The surface that this antibody Fv covered on its target, a PAS fold-3 domain-containing protein, was largely helical, with exposed leucines and tyrosines flanked by loops and a few charged side chains.

Target sequence: MDTTYLHSEHGVGTQPHRIAQPLAGDWSAQLGWFRFYFDDDRWVWSSQVERMHGYKPGTTAPSTLLLLSHVHLDDYQRVAATLYDARRKHHPFSSHHRIIDTRHHTHDVIMVGAPFYGADGTLLGTHGFWLDATPLTQARANNPATRAADKQRAEHRQQRIRAATQC

Starting design: VH: QVQLVQSGAEVKKPGASVKVSCKASGYTFYDEFIHWVRQAPGQGLEWMGNIFKVIDKINYAEKFKNRVTMTRDTSISTAYMELSRLRSDDTAVYYCARTPVTYSENYWGQGTLVTVSS VL: DIVMTQSPLSLPVTPGEPASISCRSSQNLSLGPGVSFLEWYLQKPGQSPQLLIYKASYRASGVPDRFSGSGSGTDFTLKISRVEAEDVGVYYCFQVGENSSTFGQGTKVEIK

Here is the predicted structure of the unmutated complex.
């Protein structure tokens, strides 16, 4: 132990721990985990997933109904099909889709999931994470032309969002 | 175009059972409720139960829980509601309705009159 | 076991005047803060019910802008800004829940 190394390469400000702290904080805010239990249709959302949907952490009792209610109208048939298939086929899945939060803001999210099992090998449900890519989508959404087009589409275009799945 | 076509009117004796069908034409939804609702003459709408297709969950109203069975046959896009141990106060028009979770449109069948008389 | 209570049960109106129908739930309907799956239906004489409002405040396709819905939690309101003759019928609120759904008793709107 030697104080003469105050300027040494060992103590220079380029140490890894300084770099990791700021970057880890930013990414952890954009990434949230979830579990979904097949037996009782119960979701567990991390605080980040709750915030992505516009909720104060700890104030939600998430369900499949709540999840689907936040999915953008043009995307929710495909998301519902993904969840339907995941329940039956027991394989990893992903969905890149939009959600509308409680303040009517659109988030561009990536949901990734896989089956998870109990200690005895019993299939319990799915687990995974949500990544919020909204910073890029938010820059595009602040464009006045994009915002006007989205509002006009939402006001008039209602259609069975998933009528195309009839074919 | 989505249409819900229900089976025809029925006349039953008390104690019998009735099975009403509801056929969807056009397509399959993954994200819908299929509700069964009845309306006795001069009365309001009464929810009997539903199927939430995404998770294969069936819910029954407490009043009907021990007498109703709701099923579906996806190969022919048809839902069924069977009500057993019929009583005269089960006389009603029975509707099926398909309501998407967040969709701005829903669809109702034309209704099926079930008359229970002794 | 959610009870939906409508008020009034009978609402005579004059064409051109506003109308307001209240619906109260015995339990909080929020799946999360600010999200309630409450619908409003109109059943005209001899017809199947038709959707007016979904998710408490969104108008269904083709529904005139004189119809509006509001509320959250346990208290919900349907308003008709200017009643027209074609608006007569029985109005129902309907909650869609995870384990059950429930209609209100209905509000009969008729021209006086």
């Amino acid at each position: 132990m030697d104080t003469t190394y105050l300027h040494s390469e060992h103590g220079v400000g380029t140490q890894p721990h300084r770099i990791a702290q700021p970057l880890a904080g930013d990414w952890s805010a954009q990434l949230g985990w979830f579990r979904f239990y097949f037996d009782d249709d119960r979701w567990v959302w991390s605080s980040q997933v709750e915030r992505m949907h516009g909720y104060k952490p700890g104030t939600t009792a998430p369900s499949t109904l709540l999840l689907l209610s936040h999915v953008h109208l043009d995307d929710y048939q495909r998301v519902a099909a993904t969840l339907y298939d995941a329940r039956r086929k027991h394989h990893p899945f992903s969905s890149h889709h939009r959600i509308i939060d409680t303040r009517h803001h659109t988030h561009d999210v990536i949901m990734v999931g896989a089956p998870f099992y109990g200690a005895d090998g019993t299939l319990l449900g799915t687990h995974g994470f949500w990544l919020d890519a909204t910073p890029l989508t938010q820059a595009r959404a602040n464009n006045p032309a994009t915002r006007a087009a989205d509002k006009q589409r939402a006001e008039h275009r209602q259609q069975r969002i998933r009528a195309a799945t009839q074919c | 175009q989505v249409q819900l076509v229900q089976s025809g009117a029925e006349v039953k004796k008390p104690g019998a059972s009735v099975k009403v069908s509801c056929k969807a034409s056009g397509y399959t939804f993954y994200d819908e409720f299929i509700h069964w609702v009845r309306q006795a003459p001069g009365q309001g709408l009464e929810w009997m139960g539903n199927i939430f297709k995404v998770i294969d969950k069936i819910n029954y109203a407490e009043k009907f829980k021990n007498r109703v069975t709701m099923t579906r046959d996806t190969s022919i896009s048809t839902a069924y509601m069977e009500l057993s141990r019929l009583r005269s106060d089960d006389t009603a028009v029975y509707y099926c309705a398909r309501t998407p979770v967040t969709y701005s449109e829903n669809y109702w069948g034309q209704g099926t009159l079930v008359t229970v008389s002794s | 076991d959610i009870v939906m209570t409508q008020s009034p049960l009978s609402l005579p109106v004059t064409p051109g005047e506003p109308a307001s129908i209240s619906c109260r739930s015995s339990q909080n309907l929020s799946l999360g803060p600010g999200v309630s799956f409450l619908e409003w239906y109109l059943q005209k004489p001899g017809q199947s019910p038709q959707l007016l409002i979904y998710k408490a405040s969104y108008r269904a396709s083709g529904v005139p802008d004189r119809f509006s819905g509001s509320g959250s939690g346990t208290d919900f309101t349907l308003k008709i800004s200017r009643v027209e003759a074609e608006d007569v019928g029985v109005y129902y609120c309907f909650q869609v829940g995870e384990n059950s759904s429930t209609f209100g008793q209905g509000t009969k709107v008729e021209i006086k």

Numbering runs sequentially along each chain rather than following an antibody scheme. Nothing was measured: every structure and outcome here was computed.

At the start, heavy-chain F33 and V101 and light-chain F37 gathered around target L65. CDR-H1 lay along the target helix bearing Y76, CDR-H2 reached target D41 and T64, and CDR-L1 covered target Y55 and L66. Each step was made on the best design so far, called the working design.

## Step 1: CDR-H2 and CDR-L1

Predicted affinity for heavy-chain I55K + light-chain V35R + light-chain F37V was severely compromised. Heavy-chain I55 had rested on target F36, D41, T64 and R87, while the two light-chain residues together covered target Y55, L65, L66 and S69. The variant could not be placed reliably, so its contacts were unknown. Two new charges and a lost ring may have spoiled the packing, and the starting design was kept.

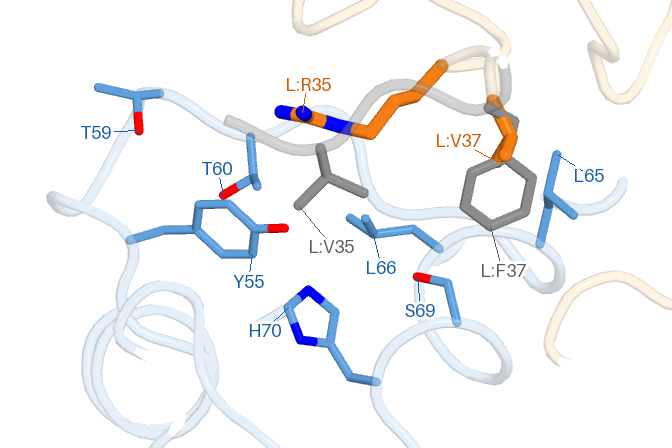
Light-chain V35R + F37V laid onto the earlier pose near target Y55, L65, L66 and S69, with old side chains gray, new ones orange and target residues blue. Only one of the repeated predictions is pictured each time, with dashes for its possible hydrogen bonds; a bond that most other predictions lack is treated as absent in the text.

## Step 2: The CDR-H3 proline

Heavy-chain P100I was predicted to render the antibody more potent at binding the target. Proline had only grazed target Y76, whereas isoleucine packed against it, plausibly because a branched hydrocarbon offers the ring more surface. Hydrogen bonds appeared from heavy-chain E32 to target Y76 and from light-chain E98 to target S63. Heavy-chain Y103 met target L73, though heavy-chain V101 left target L68. The mutation was carried forward.

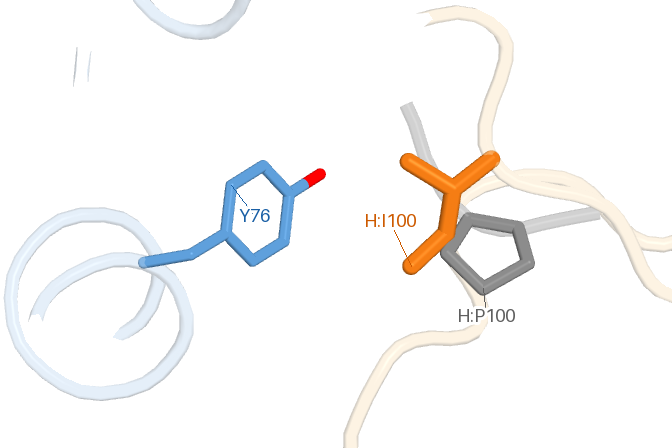
Heavy-chain P100I beside target Y76.

## Step 3: Polar side chains in three loops

Introducing heavy-chain Y30T + heavy-chain T102Q + light-chain N99T increased the computed affinity. Heavy-chain T102 had contacted target S69; the longer glutamine also reached L68 and Y76 and hydrogen-bonded to the S69 backbone. Heavy-chain position 30 remained marginal, and light-chain position 99 had no steady contact before or after. Heavy-chain D56 gained a salt bridge with target R88. Glutamine seemed the likeliest contributor, but it was never tested alone. All three mutations joined the working design.

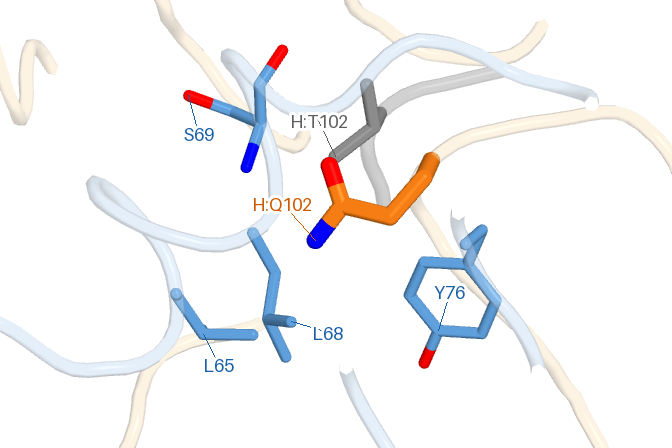
Heavy-chain T102Q with target L65, L68, S69 and Y76.

## Step 4: An isomer in CDR-H2

The heavy-chain I55L variant gained predicted affinity. Leucine kept the contacts with target D41 and T64, and its backbone formed a hydrogen bond to target R87. Moving the side-chain branch away from the backbone may have let the loop settle differently. As the pose shifted, heavy-chain Q102 traded packing on target L68 for a hydrogen bond to its backbone, the salt bridge to target R88 broke, and light-chain V35 left target L66. Leucine was retained.

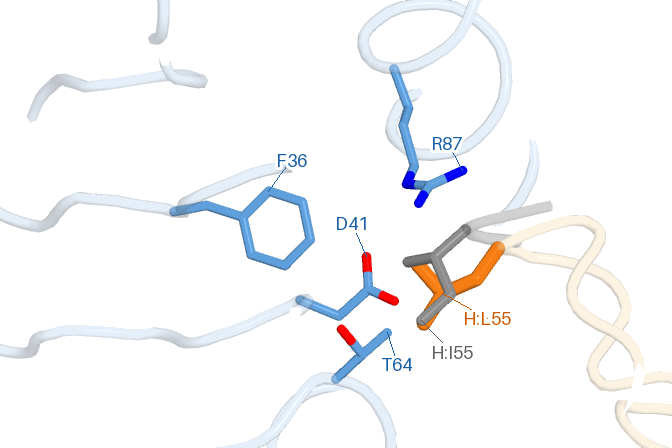
Heavy-chain I55L among target F36, D41, T64 and R87.

## Step 5: Tyrosines out and in

Relative to the working design, heavy-chain Y103M + light-chain L31Y + light-chain F37Y made a poorer predicted binder. Methionine kept target L73 and added Q77. Light-chain Y31 touched target L65 and L66 but lacked leucine's backbone hydrogen bond with target A61, and light-chain Y37 held target L65 while giving up L66 and S69. The shifted pose also separated heavy-chain E32 from target Y76. Any of these losses could have mattered, and the set was dropped.

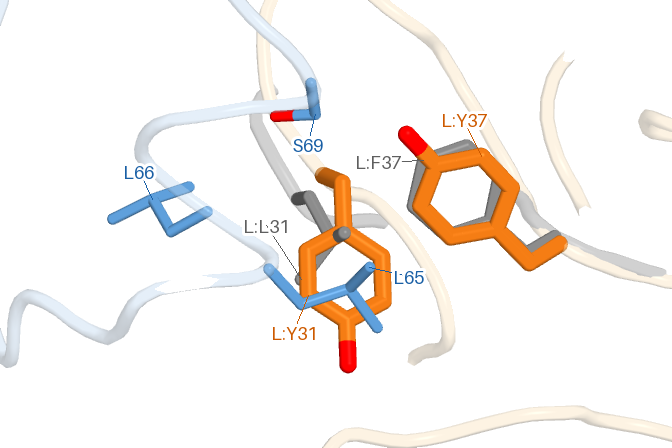
Light-chain L31Y + F37Y near target L65, L66 and S69, with the old binder laid onto the new pose.

## Step 6: Glycine in CDR-H1

With heavy-chain D31G came a decline in modelled binding. Aspartate had scarcely touched target Y76, and glycine made a backbone hydrogen bond to it. However, heavy-chain T30 moved from that tyrosine to target A80 and A81, and heavy-chain E32 lost both its packing and its hydrogen bond there. Glycine's flexibility may have rearranged the loop at its neighbours' expense. Aspartate stayed.

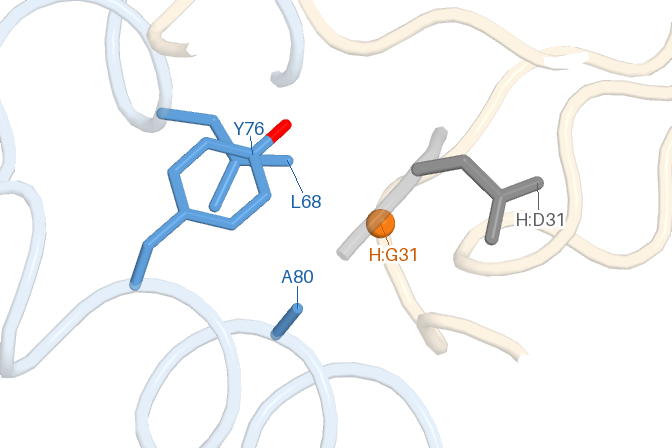
Heavy-chain D31G near target L68, Y76 and A80, with the old binder laid onto the new pose.

## Step 7: An amide and two rings

For heavy-chain K57N + heavy-chain Q102F + light-chain G97Y, expected affinity was badly compromised. Heavy-chain K57 had formed a salt bridge with target D41, heavy-chain Q102 had bonded to the target L68 backbone, and light-chain G97 had brushed target L65. No dependable pose emerged. The mutations removed a charge, replaced a hydrogen-bonding amide and added bulk, but their effects could not be separated. None was kept.

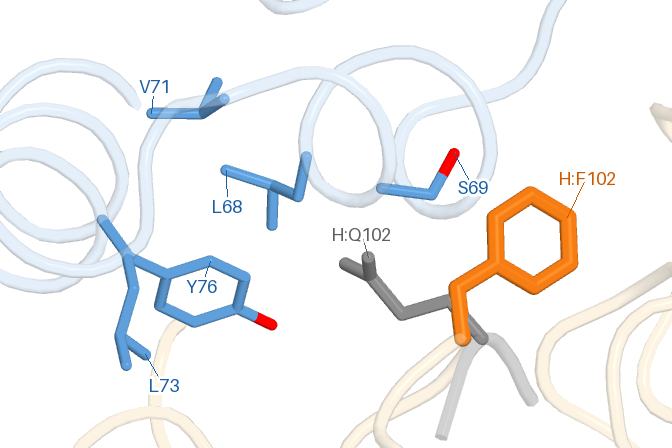
Heavy-chain Q102F with target L68, S69, V71, L73 and Y76.

## Step 8: Ring to branched chain in CDR-H1

Heavy-chain F33I rendered the antibody far less potent at binding, by prediction. Phenylalanine had lain against target L65, whereas isoleucine found no lasting contact. The pose moved, taking heavy-chain F52 off target T64 and breaking the hydrogen bond from heavy-chain E32 to target Y76. The shorter side chain probably could not fill the ring's place, and it was discarded.

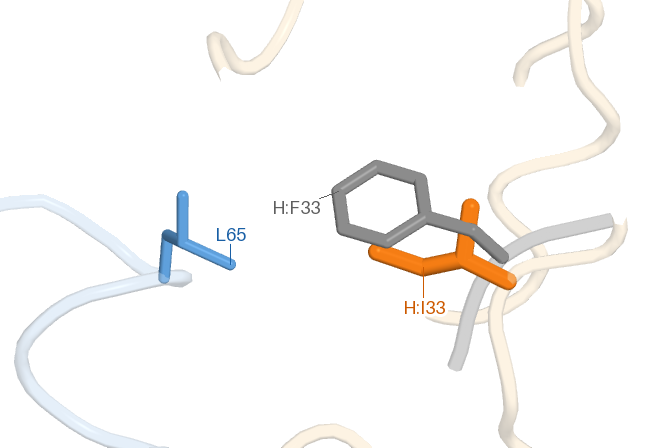
Heavy-chain F33I and target L65.

## Step 9: Small additions in CDR-H2 and CDR-H3

Introducing heavy-chain F52Y + V54I + V101L sharply decreased predicted affinity. Tyrosine kept target L65 but lost T64, isoleucine kept target A80 but lost L68, and leucine stayed on target L65. The binder shifted, and heavy-chain T30 and E32 came off target Y76. Each mutation added just one carbon or oxygen, suggesting little spare room at one or more of these sites. The working design was unchanged.

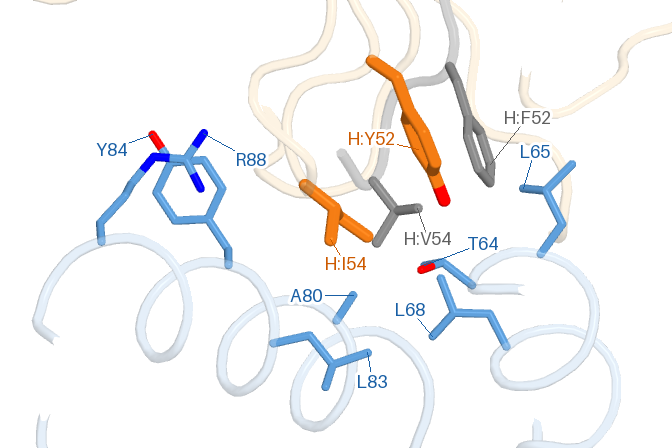
Heavy-chain F52Y + V54I near target T64, L65, L68 and A80.

## Step 10: Histidine in CDR-L1

The light-chain G32H variant kept about the same computed affinity. Glycine had made only glancing contact with target Y55 and T59; histidine packed on both and hydrogen-bonded to T59. Meanwhile, light-chain P33 lost those same two partners, so the gain and loss apparently cancelled. The mutation was not adopted.

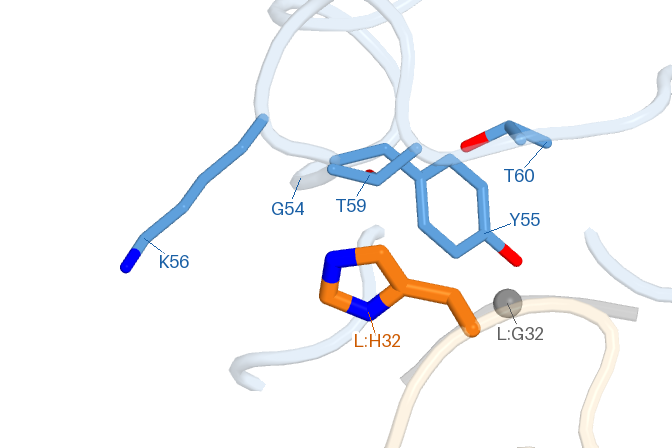
Light-chain G32H beside target Y55, K56, T59 and T60.

## Step 11: A larger ring in CDR-H1

Compared with the working design, heavy-chain F33W made a much poorer predicted binder. Tryptophan still reached target L65, but the pose changed, heavy-chain F52 lost that leucine, and heavy-chain E32 lost its hydrogen bond to target Y76. Taken with isoleucine's result, this suggested a site fitted to phenylalanine's size and shape, and phenylalanine remained.

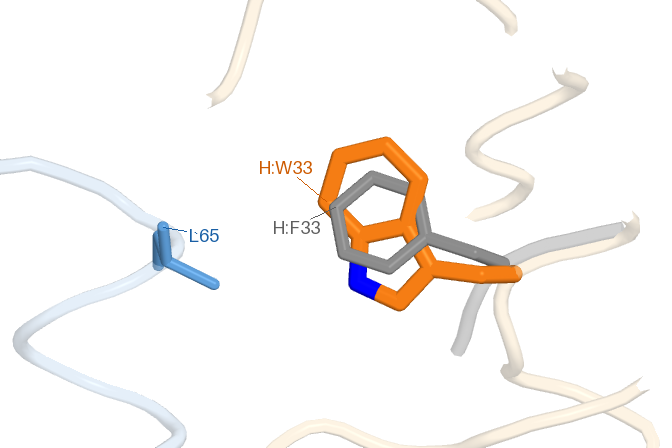
Heavy-chain F33W and target L65.

## Step 12: Related side chains in three loops

Heavy-chain V101I + light-chain F37L + light-chain E98Q brought a steep decline in modelled binding. Isoleucine spread from target L65 onto L68, S69 and Y76, while leucine kept target L65 but surrendered L66 and S69. Glutamine preserved glutamate's hydrogen bonds to the target T64 and L65 backbone, although a neutral amide usually accepts such bonds more weakly than a carboxylate. Light-chain L31 also lost its bond to target A61. No single cause was isolated, and the set was rejected.

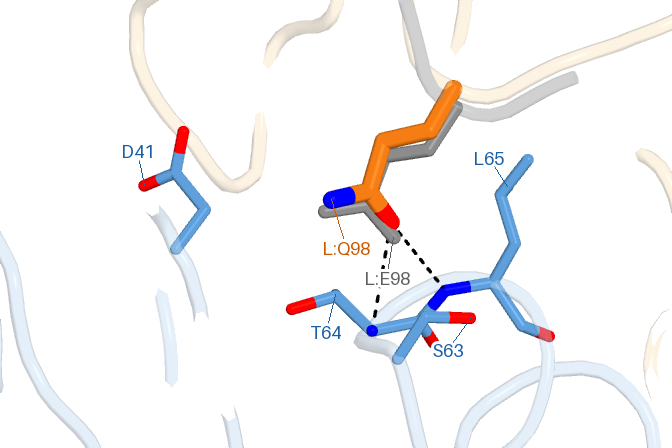
Light-chain E98Q with target D41, S63, T64 and L65.

## Step 13: The CDR-H1 aspartate revisited

Computed affinity for heavy-chain D31I was greatly compromised. Aspartate's faint contact with target Y76 gave way to no stable contact at all. The pose shifted, heavy-chain T30 left target Y76, and heavy-chain Q102 lost its bond to the target L68 backbone. As with glycine, the cost seemed indirect, perhaps arising from the shape of the loop. Aspartate was again retained.

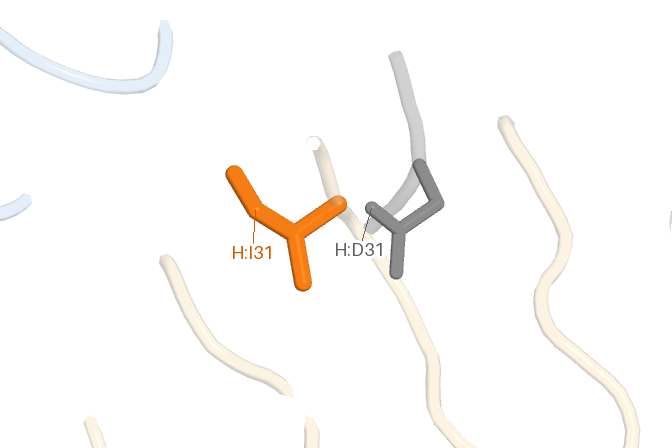
Heavy-chain D31I, with the old binder laid onto the new pose and no target residue near enough to draw.

## Step 14: Tryptophan in CDR-L3

Light-chain V96W was predicted to leave the antibody far less potent at binding. Valine had just skimmed target L65, and tryptophan packed against it. Yet the binder moved, and heavy-chain T30 and E32 lost target Y76, even as heavy-chain D56 regained its salt bridge with target R88. The bulky indole may have made its contact by displacing the rest of the interface. It was not kept.

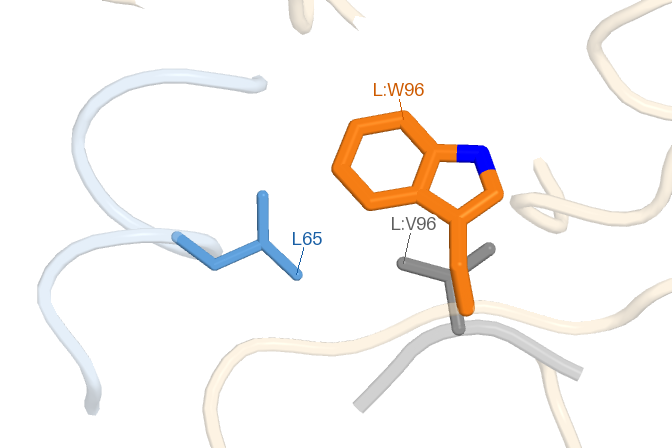
Light-chain V96W beside target L65.

## Step 15: The CDR-H1 glutamate

Introducing heavy-chain E32L decreased the expected affinity. Glutamate had both packed on and hydrogen-bonded to target Y76. Leucine, whose side chain cannot form that bond, contacted target L65 instead. New packing elsewhere, including light-chain Y58 on target H104, apparently did not compensate, so glutamate stayed.

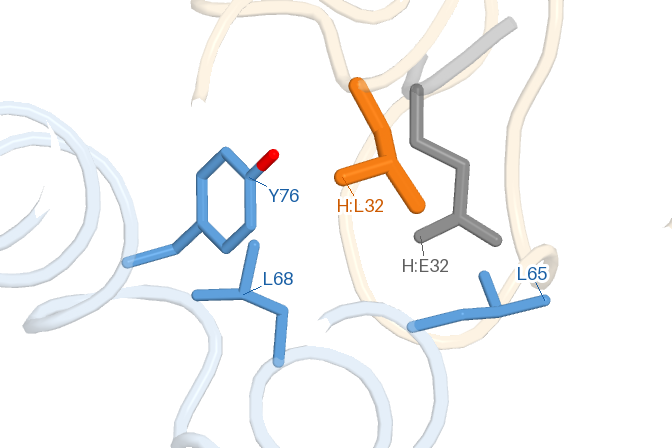
Heavy-chain E32L with target L65, L68 and Y76.

## What the predictions favored

The best design was the one from step 4, carrying heavy-chain Y30T + I55L + P100I + T102Q and light-chain N99T. It was predicted to bind far better than the start, with a confidently modelled interface.

Final design: VH: QVQLVQSGAEVKKPGASVKVSCKASGYTFTDEFIHWVRQAPGQGLEWMGNIFKVLDKINYAEKFKNRVTMTRDTSISTAYMELSRLRSDDTAVYYCARTIVQYSENYWGQGTLVTVSS VL: DIVMTQSPLSLPVTPGEPASISCRSSQNLSLGPGVSFLEWYLQKPGQSPQLLIYKASYRASGVPDRFSGSGSGTDFTLKISRVEAEDVGVYYCFQVGETSSTFGQGTKVEIK

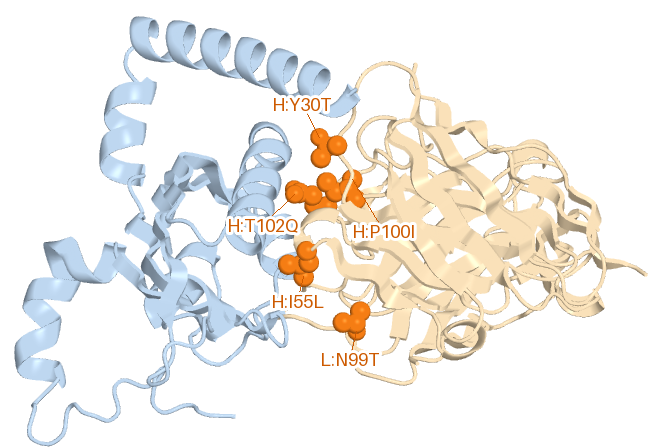
The whole final complex, with the target pale blue, the binder pale orange and side chains that differ from the start as orange spheres.

The predictions favored a closely fitted hydrophobic cluster around target L65, built from heavy-chain F33, F52 and V101 and light-chain F37. The case for phenylalanine was clearest at heavy-chain position 33, since the other three were changed only in combinations. At target Y76, they favored aliphatic packing from heavy-chain I100 and a hydrogen bond from heavy-chain E32, with the neighbouring D31 left in place. Near target D41 and T64, leucine was preferred to isoleucine at heavy-chain position 55.

The favored design also held polar contacts whose separate worth was untested: heavy-chain K57 paired with target D41, heavy-chain Q102 bonded to the target L68 backbone, and light-chain L31 and E98 bonded to the target backbone at A61 and at T64 and L65, respectively.

The predictions argued against tryptophan beside target L65 and, less directly, against putting charges at hydrophobic contacts. Above all, they disfavored mutations that gained a local contact while loosening the hold of CDR-H1 on target Y76.